Side-chain edits in a nanobody against a DUF1805 domain-containing protein

The target, a DUF1805 domain-containing protein from the Terrabacteria group: MITVNPLEVEGMFFTAITVELPKTNLLMISNEIGYIMCGALDVDLLNDKLKDRDVIAARAVGVKTIDELLHAPLQKITDASKAFGWEVGMIGKDALIKIS

The starting nanobody (VHH): QVQLQESGGGLVQAGGSLRLSCTTSGFTDSLRVVSWFRQAPGEEREFVGAIRIKADTTDYADSVKGRFTISRDNAKNTFYLQMNSLKTEDTAVYYCAAQARLKRSLSDYEDYDYWGQGTQVTVSS

Here is the predicted structure of the unmutated complex.
Amino acid sequence: MITVNPLEVEGMFFTAITVELPKTNLLMISNEIGYIMCGALDVDLLNDKLKDRDVIAARAVGVKTIDELLHAPLQKITDASKAFGWEVGMIGKDALIKIS
Amino acid sequence: QVQLQESGGGLVQAGGSLRLSCTTSGFTDSLRVVSWFRQAPGEEREFVGAIRIKADTTDYADSVKGRFTISRDNAKNTFYLQMNSLKTEDTAVYYCAAQARLKRSLSDYEDYDYWGQGTQVTVSS
Repeated sequence: MITVNPLEVEGMFFTAITVELPKTNLLMISNEIGYIMCGALDVDLLNDKLKDRDVIAARAVGVKTIDELLHAPLQKITDASKAFGWEVGMIGKDALIKIS
Repeated sequence: QVQLQESGGGLVQAGGSLRLSCTTSGFTDSLRVVSWFRQAPGEEREFVGAIRIKADTTDYADSVKGRFTISRDNAKNTFYLQMNSLKTEDTAVYYCAAQARLKRSLSDYEDYDYWGQGTQVTVSS
């Protein structure tokens, strides 16, 4: 099952996406600037082989729901996301505010 | 319905310093980015630096990194460009500009919704 919902953070809207797959859930919260995602995101690929795309992204691991993703610490971030003040360990909600 | 007004331009000797101000008024809560651009005679507008308001981060063109600093005073609705170690090639009209919606890139002047009228900076040798 795929769900797509608006998610409000501090009066600003994001898109929350859940994809239920066999034995895994994909979770993403995004706007037109960047996104945070569950542990399936290959952050190293974005930083190394796709560096020229300047992707604003981060992942949190061990999350099973959008609410967990929103409140989890970021485990890896892209180099480009540092321009928006993102840091490893930052709570997902706080990262989203910085790109709102 | 946002107005920007620059001030603080003038004549300064090479190696000197100058601080420009950009006072914002009107519907300023909508602003996401404030930037400085400059334009020398016969050239296109060139990105100088910006502050992302929600992120509270700054970014600079390579030509000014380490010499120029952007700051703000929220009580005065004013953004500053501190220019140190000025060079003759810094001579230009300096503009402040603002985005009401955040973009991934800061350097495209076509992405800016509001502009000041500009202030002349002249660096003499």

The site combines target helix residues A83, F84 and I99 with the loop residue I33. From the binder's CDR2, R52 and T57 hydrogen bond to the backbone of target A83 and join A55 around target F84. From CDR3, L102 rests against target I33 and I99. Numbering runs sequentially along each chain and follows no antibody scheme. All structures and outcomes here come from computation, not experiment. Each mutant is made from, and compared with, the current lead, which is initially the starting nanobody.

S30T+K103L is predicted to impair binding severely. Neither S30 in CDR1 nor K103 in CDR3 has a lasting contact with the target, yet the mutant cannot be placed reliably. The edits add a methyl branch and exchange a charge for a hydrophobic group, but the contacts explain neither the loss nor which edit causes it.

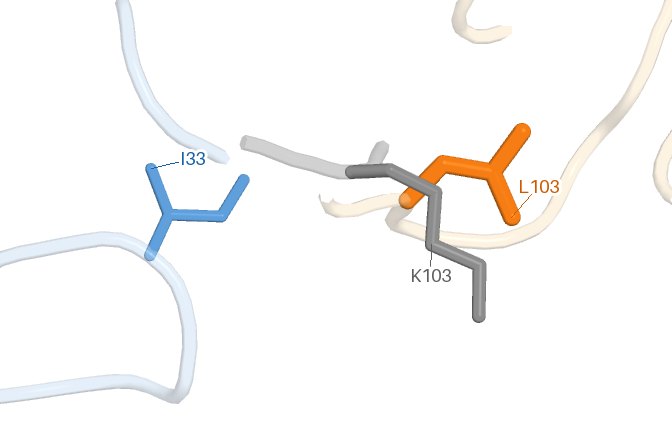
Binder edit K103L near target I33, with the old side chain in gray, the new one in orange and the target in blue. These views use one predicted model apiece and draw its polar contacts as dashes; the text counts only contacts that most of the models share.

R104I, in CDR3, is predicted to improve binding. The arginine only grazes target I33, whereas the isoleucine settles against it. A compact aliphatic group is probably a better partner for this nonpolar side chain than a long, charged one. The mutant becomes the current lead.

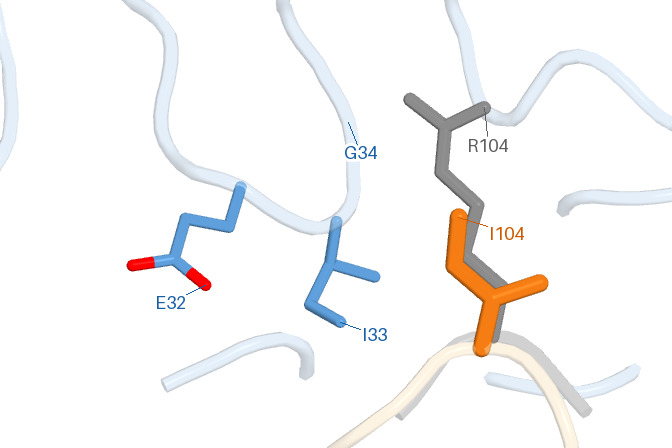
Binder edit R104I with target E32, I33 and G34.

The calculation strongly disfavors A55V. In the current lead, this CDR2 alanine lies against target F84 and K98, and its backbone hydrogen bonds to K98. With valine, no dependable binding mode emerges. The loop seems to approach the target too closely to accept a branched side chain.

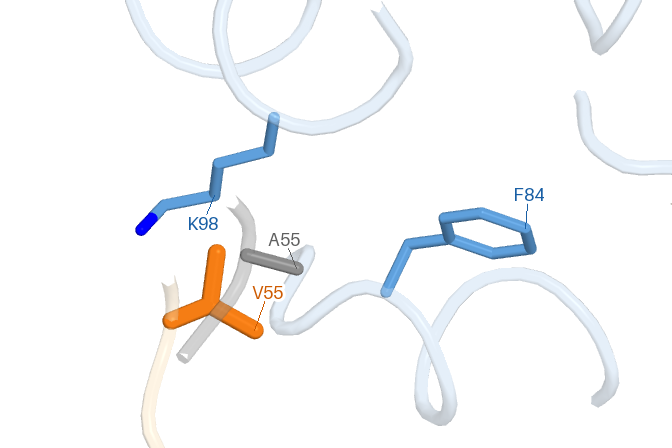
Binder edit A55V with target F84 and K98.

R101Y+L102F is computed to be highly unfavorable. In CDR3, R101 forms a salt bridge with target E32, while L102 nestles among target I33, F84 and I99. Tyrosine removes the charge, and phenylalanine puts a rigid ring into the hydrophobic patch. Either could be why the model no longer settles on a complex.

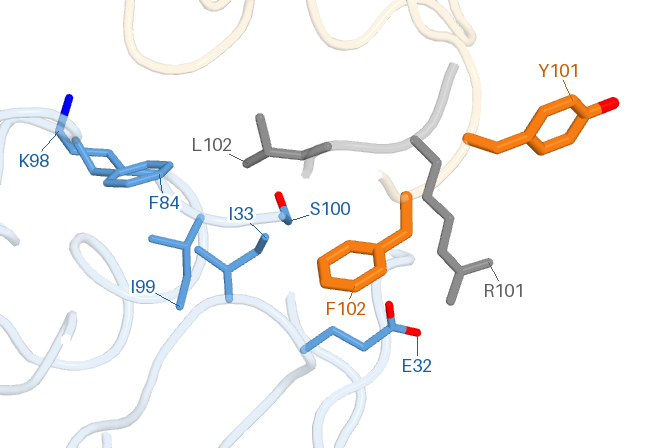
Binder edits R101Y+L102F with target E32, I33, F84 and I99.

K54L+I104W is expected to reduce affinity sharply. Binder K54 in CDR2 lies along target K98, and I104 covers target I33; the mutant's placement is too uncertain to assign new contacts. Leucine has less reach than lysine and tryptophan is much bulkier than isoleucine, but their effects cannot be separated here.

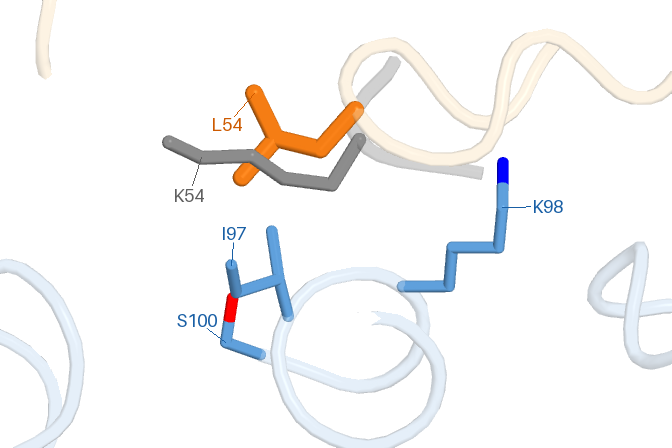
Binder edit K54L with target I97, K98 and S100.

K54G is predicted to be very damaging. Glycine removes the side chain that meets target K98, and the nanobody loses its defined position. Lost contact surface is one plausible cause. Another is the extra backbone freedom of glycine, directly beside the closely fitted binder A55.

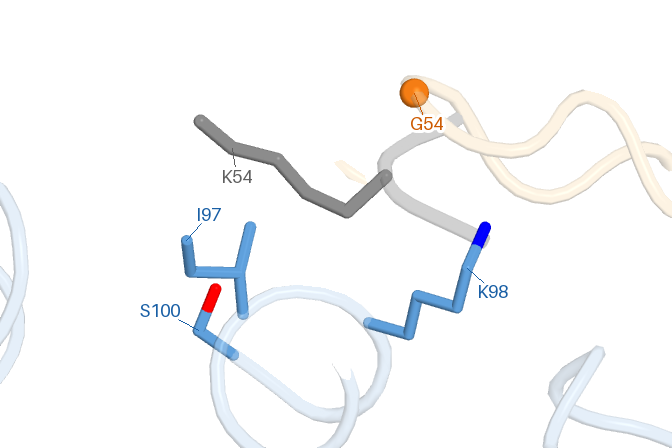
Binder edit K54G with target I97, K98 and S100.

L102W is strongly disfavored by the calculation. Leucine fits among target I33, F84 and I99, while tryptophan yields no convincing complex. Since this is a lone edit, it suggests that hydrophobicity is not enough at this CDR3 position and that the broad indole is too large or poorly shaped for the patch.

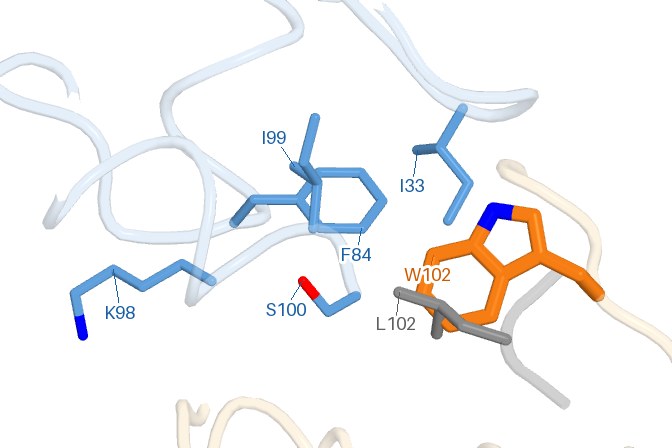
Binder edit L102W with target I33, F84 and I99.

For T57V+R101Q, the prediction is greatly impaired binding. Binder T57 touches target A83 and F84 and hydrogen bonds to the A83 backbone; valine has a similar shape but no hydroxyl. Glutamine stays polar but cannot reproduce the salt bridge from R101 to target E32. No reliable arrangement remains, perhaps through the loss of either polar interaction or both.

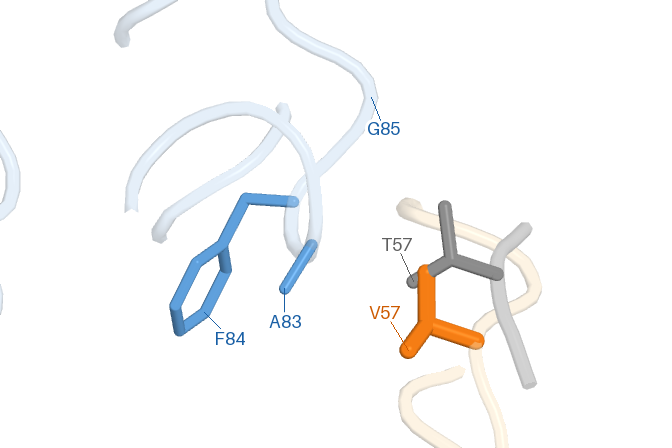
Binder edit T57V with target A83, F84 and G85.

K103F is computed to be very unfavorable. This CDR3 lysine merely brushes target I33, yet phenylalanine leaves the binding mode unresolved. So slight a contact does not account for the result. The lysine may help the loop keep its shape, or a polar group may simply be better suited to this spot.

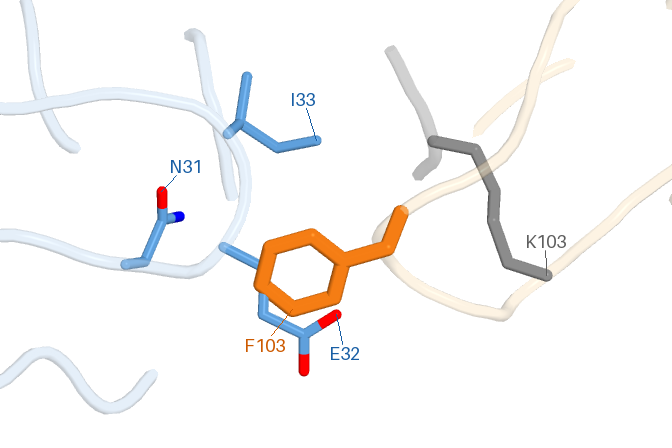
Binder edit K103F with target N31, E32 and I33.

S105Y is expected to enhance affinity substantially. The CDR3 serine has no persistent partner on the target, but tyrosine leans against target loop residue D54 and hydrogen bonds to it. Reach is the likely reason, since the ring supplies contact surface and carries a hydroxyl much farther out than serine can. S105Y joins R104I in the current lead.

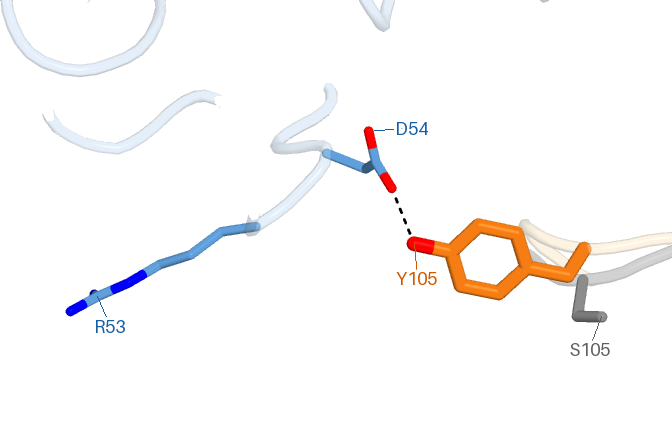
Binder edit S105Y with target R53 and D54.

A55I is predicted to impair binding heavily. Alanine's close fit against target F84 and K98, with its backbone hydrogen bond to K98, gives way to an ill-defined complex. Isoleucine, like valine, branches next to the backbone, which supports the idea that there is little spare room here.

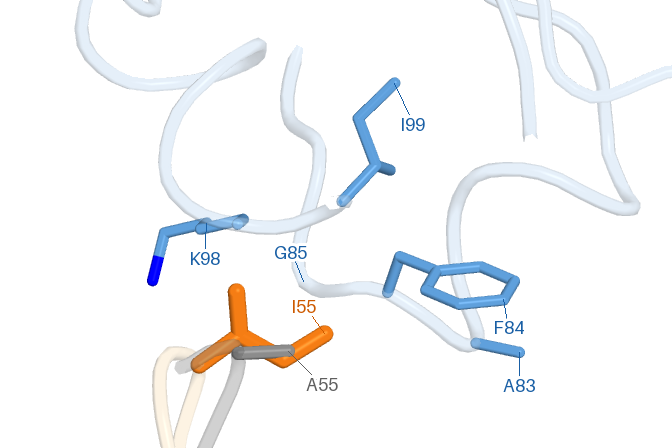
Binder edit A55I with target A83, F84 and K98.

The calculation finds R52G+L102I highly unfavorable. Glycine strips away the CDR2 arginine that hydrogen bonds to the target A83 backbone and lies over A83 and F84. Isoleucine keeps the volume of L102 but shifts its branch point amid target I33, F84 and I99. The mutant has no trustworthy placement, and although R52G is chemically the larger change, either edit could be responsible.

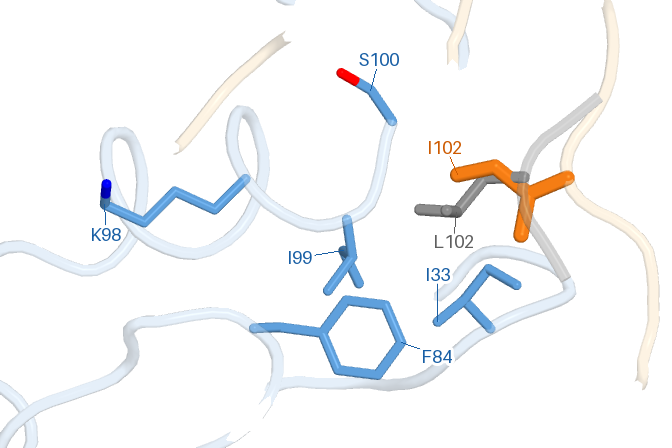
Binder edit L102I with target I33, F84 and I99.

R32S+L102Y is predicted to be severely damaging. Binder R32 in CDR1 only skims target M12 and S100, while L102 occupies the hydrophobic patch, and no clear interface survives their replacement. Tyrosine may fit poorly for the same reason as tryptophan, with a hydroxyl to bury as well, but shortening R32 could also contribute.

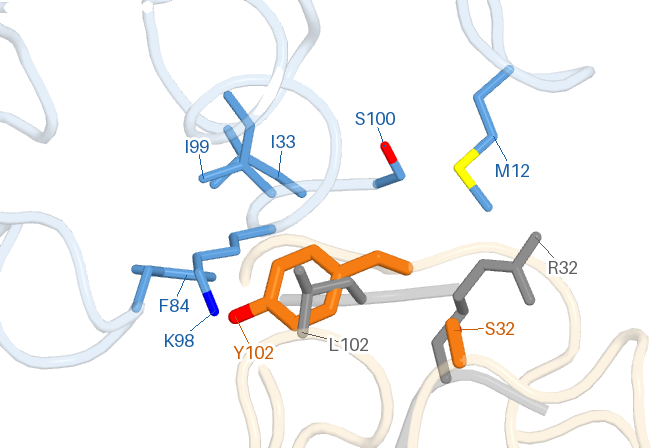
Binder edits R32S+L102Y with target M12, I33, F84, I99 and S100.

V33A+Q99M is favored by the calculation. Neither binder position, 33 in CDR1 or 99 in CDR3, holds a steady contact with the target before or after. Elsewhere, however, binder R32, K54 and L102 all come to rest against target S100. The effect therefore looks indirect, perhaps a repacking within the nanobody that adjusts how its loops sit. Neither edit can be credited alone, and both enter the current lead.

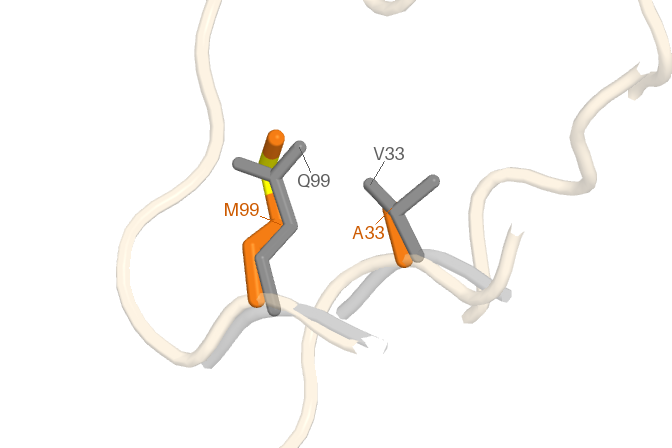
Binder edits V33A+Q99M, with no target residue close enough to be drawn.

With K103Y+Y105N, affinity is expected to fall steeply. Binder K103 has only glancing contact with target I33 and F84, whereas Y105 engages target D54. Asparagine may be too short to take over that role, and an aromatic ring at 103 is already disfavored in K103F. Either change could explain why the mutant finds no settled orientation.

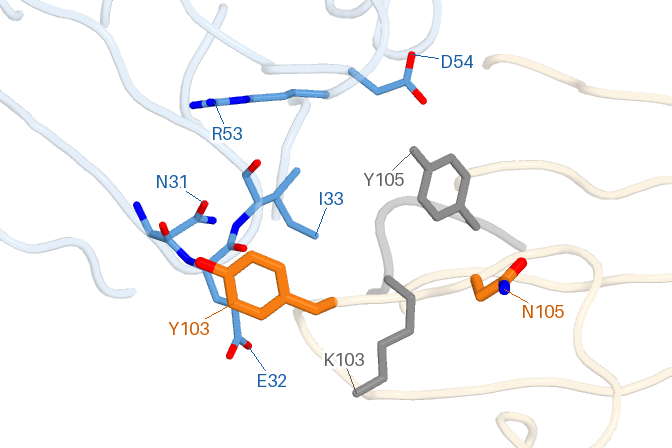
Binder edits K103Y+Y105N with target E32, I33, R53 and D54.

K54F is predicted to be tolerated, with essentially no change in binding. In the current lead, K54 rests on target S100; phenylalanine keeps that contact and also reaches M12 on a target strand, to no net benefit. Set beside K54G, this suggests that a substantial side chain matters more here than a charge, though the two mutants have different backgrounds. The lysine stays.

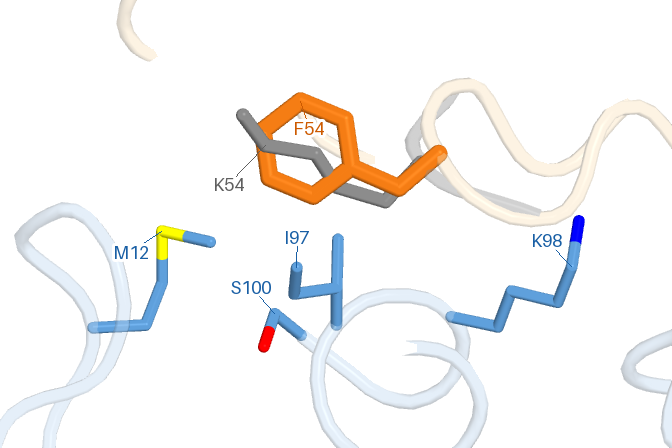
Binder edit K54F with target M12, K98 and S100.

K103R+Y105D is computed to be unfavorable. Arginine preserves the positive charge and a faint contact with target I33, and the complex remains defined. Aspartate, though, loses both the hydrogen bond and the packing that tyrosine has with target D54. That loss, possibly with repulsion between the two carboxylates, is a plausible cause, although the arginine's share is not isolated.

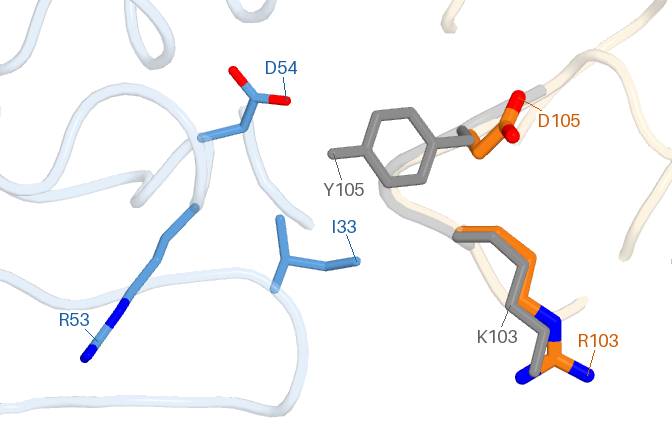
Binder edits K103R+Y105D with target I33, R53 and D54.

R52Y is predicted to impair binding drastically. Arginine spans target A83 and F84 while hydrogen bonding to the A83 backbone, and with tyrosine the nanobody cannot be positioned with any certainty. A rigid phenol apparently cannot reproduce what a flexible chain ending in a guanidinium does here.

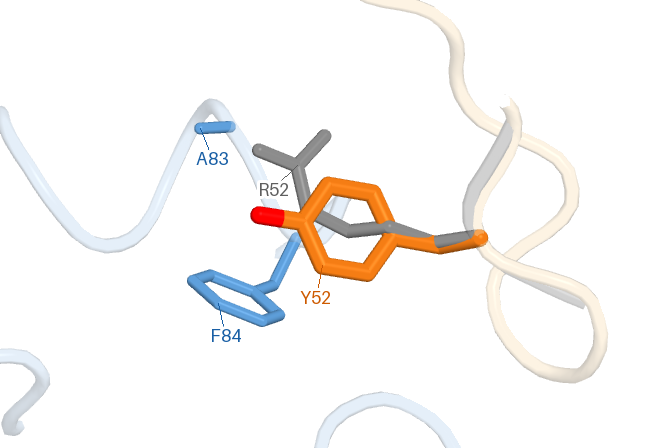
Binder edit R52Y with target A83 and F84.

D108N is computed to be about neutral. Neither aspartate nor asparagine at this CDR3 position makes sustained contact with the target, so the charge seems to matter little to the interface. The edit is not carried forward.

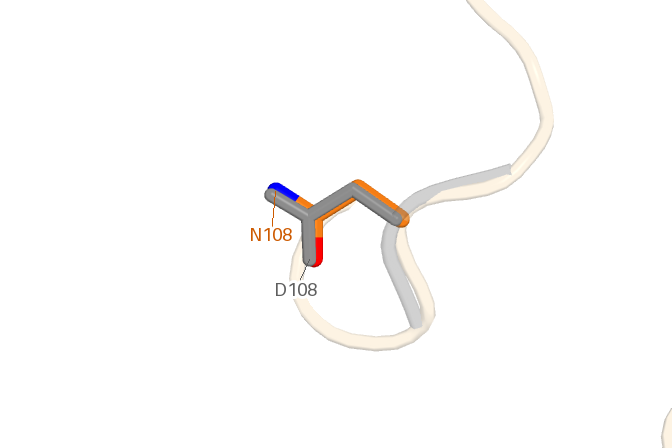
Binder edit D108N, with no target residue near enough to be shown.

The best design overall carries V33A+Q99M+R104I+S105Y and is predicted to bind far better than the starting nanobody, with a confidently modelled interface.

Its sequence: QVQLQESGGGLVQAGGSLRLSCTTSGFTDSLRAVSWFRQAPGEEREFVGAIRIKADTTDYADSVKGRFTISRDNAKNTFYLQMNSLKTEDTAVYYCAAMARLKIYLSDYEDYDYWGQGTQVTVSS

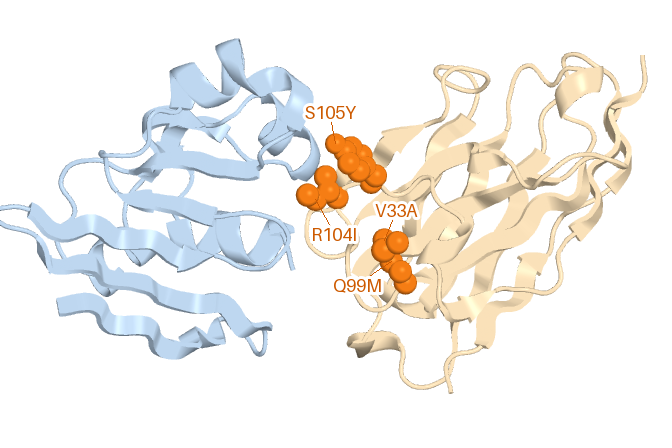
The whole final complex, with the target in pale blue, the binder in pale orange and the side chains changed by V33A+Q99M+R104I+S105Y as orange spheres.

Against this target, the predictions favor a close hydrophobic fit bordered by specific polar contacts. In CDR2, that means R52 and T57 hydrogen bonding to the target A83 backbone, a small alanine at 55 against target F84 and K98, and a sizeable side chain at 54, lysine or phenylalanine, beside target S100. In CDR3, it means leucine at 102 among target I33, F84 and I99, and an aliphatic isoleucine at 104 on target I33. These are flanked by R101, paired with target E32, and a tyrosine at 105 long enough to hydrogen bond to target D54. Binder A33 and M99 appear to help indirectly as a pair, with binder R32, K54 and L102 closing on target S100. The case for T57 and R101 is less direct, since neither is edited alone.

The predictions argue against branched bulk at binder position 55, glycine at 54, tyrosine at 52 and tryptophan at 102, and no paired edit replacing L102 or shortening Y105 is favored either. They also favor keeping lysine at 103 over a hydrophobic or aromatic residue, even though it makes very little contact with the target.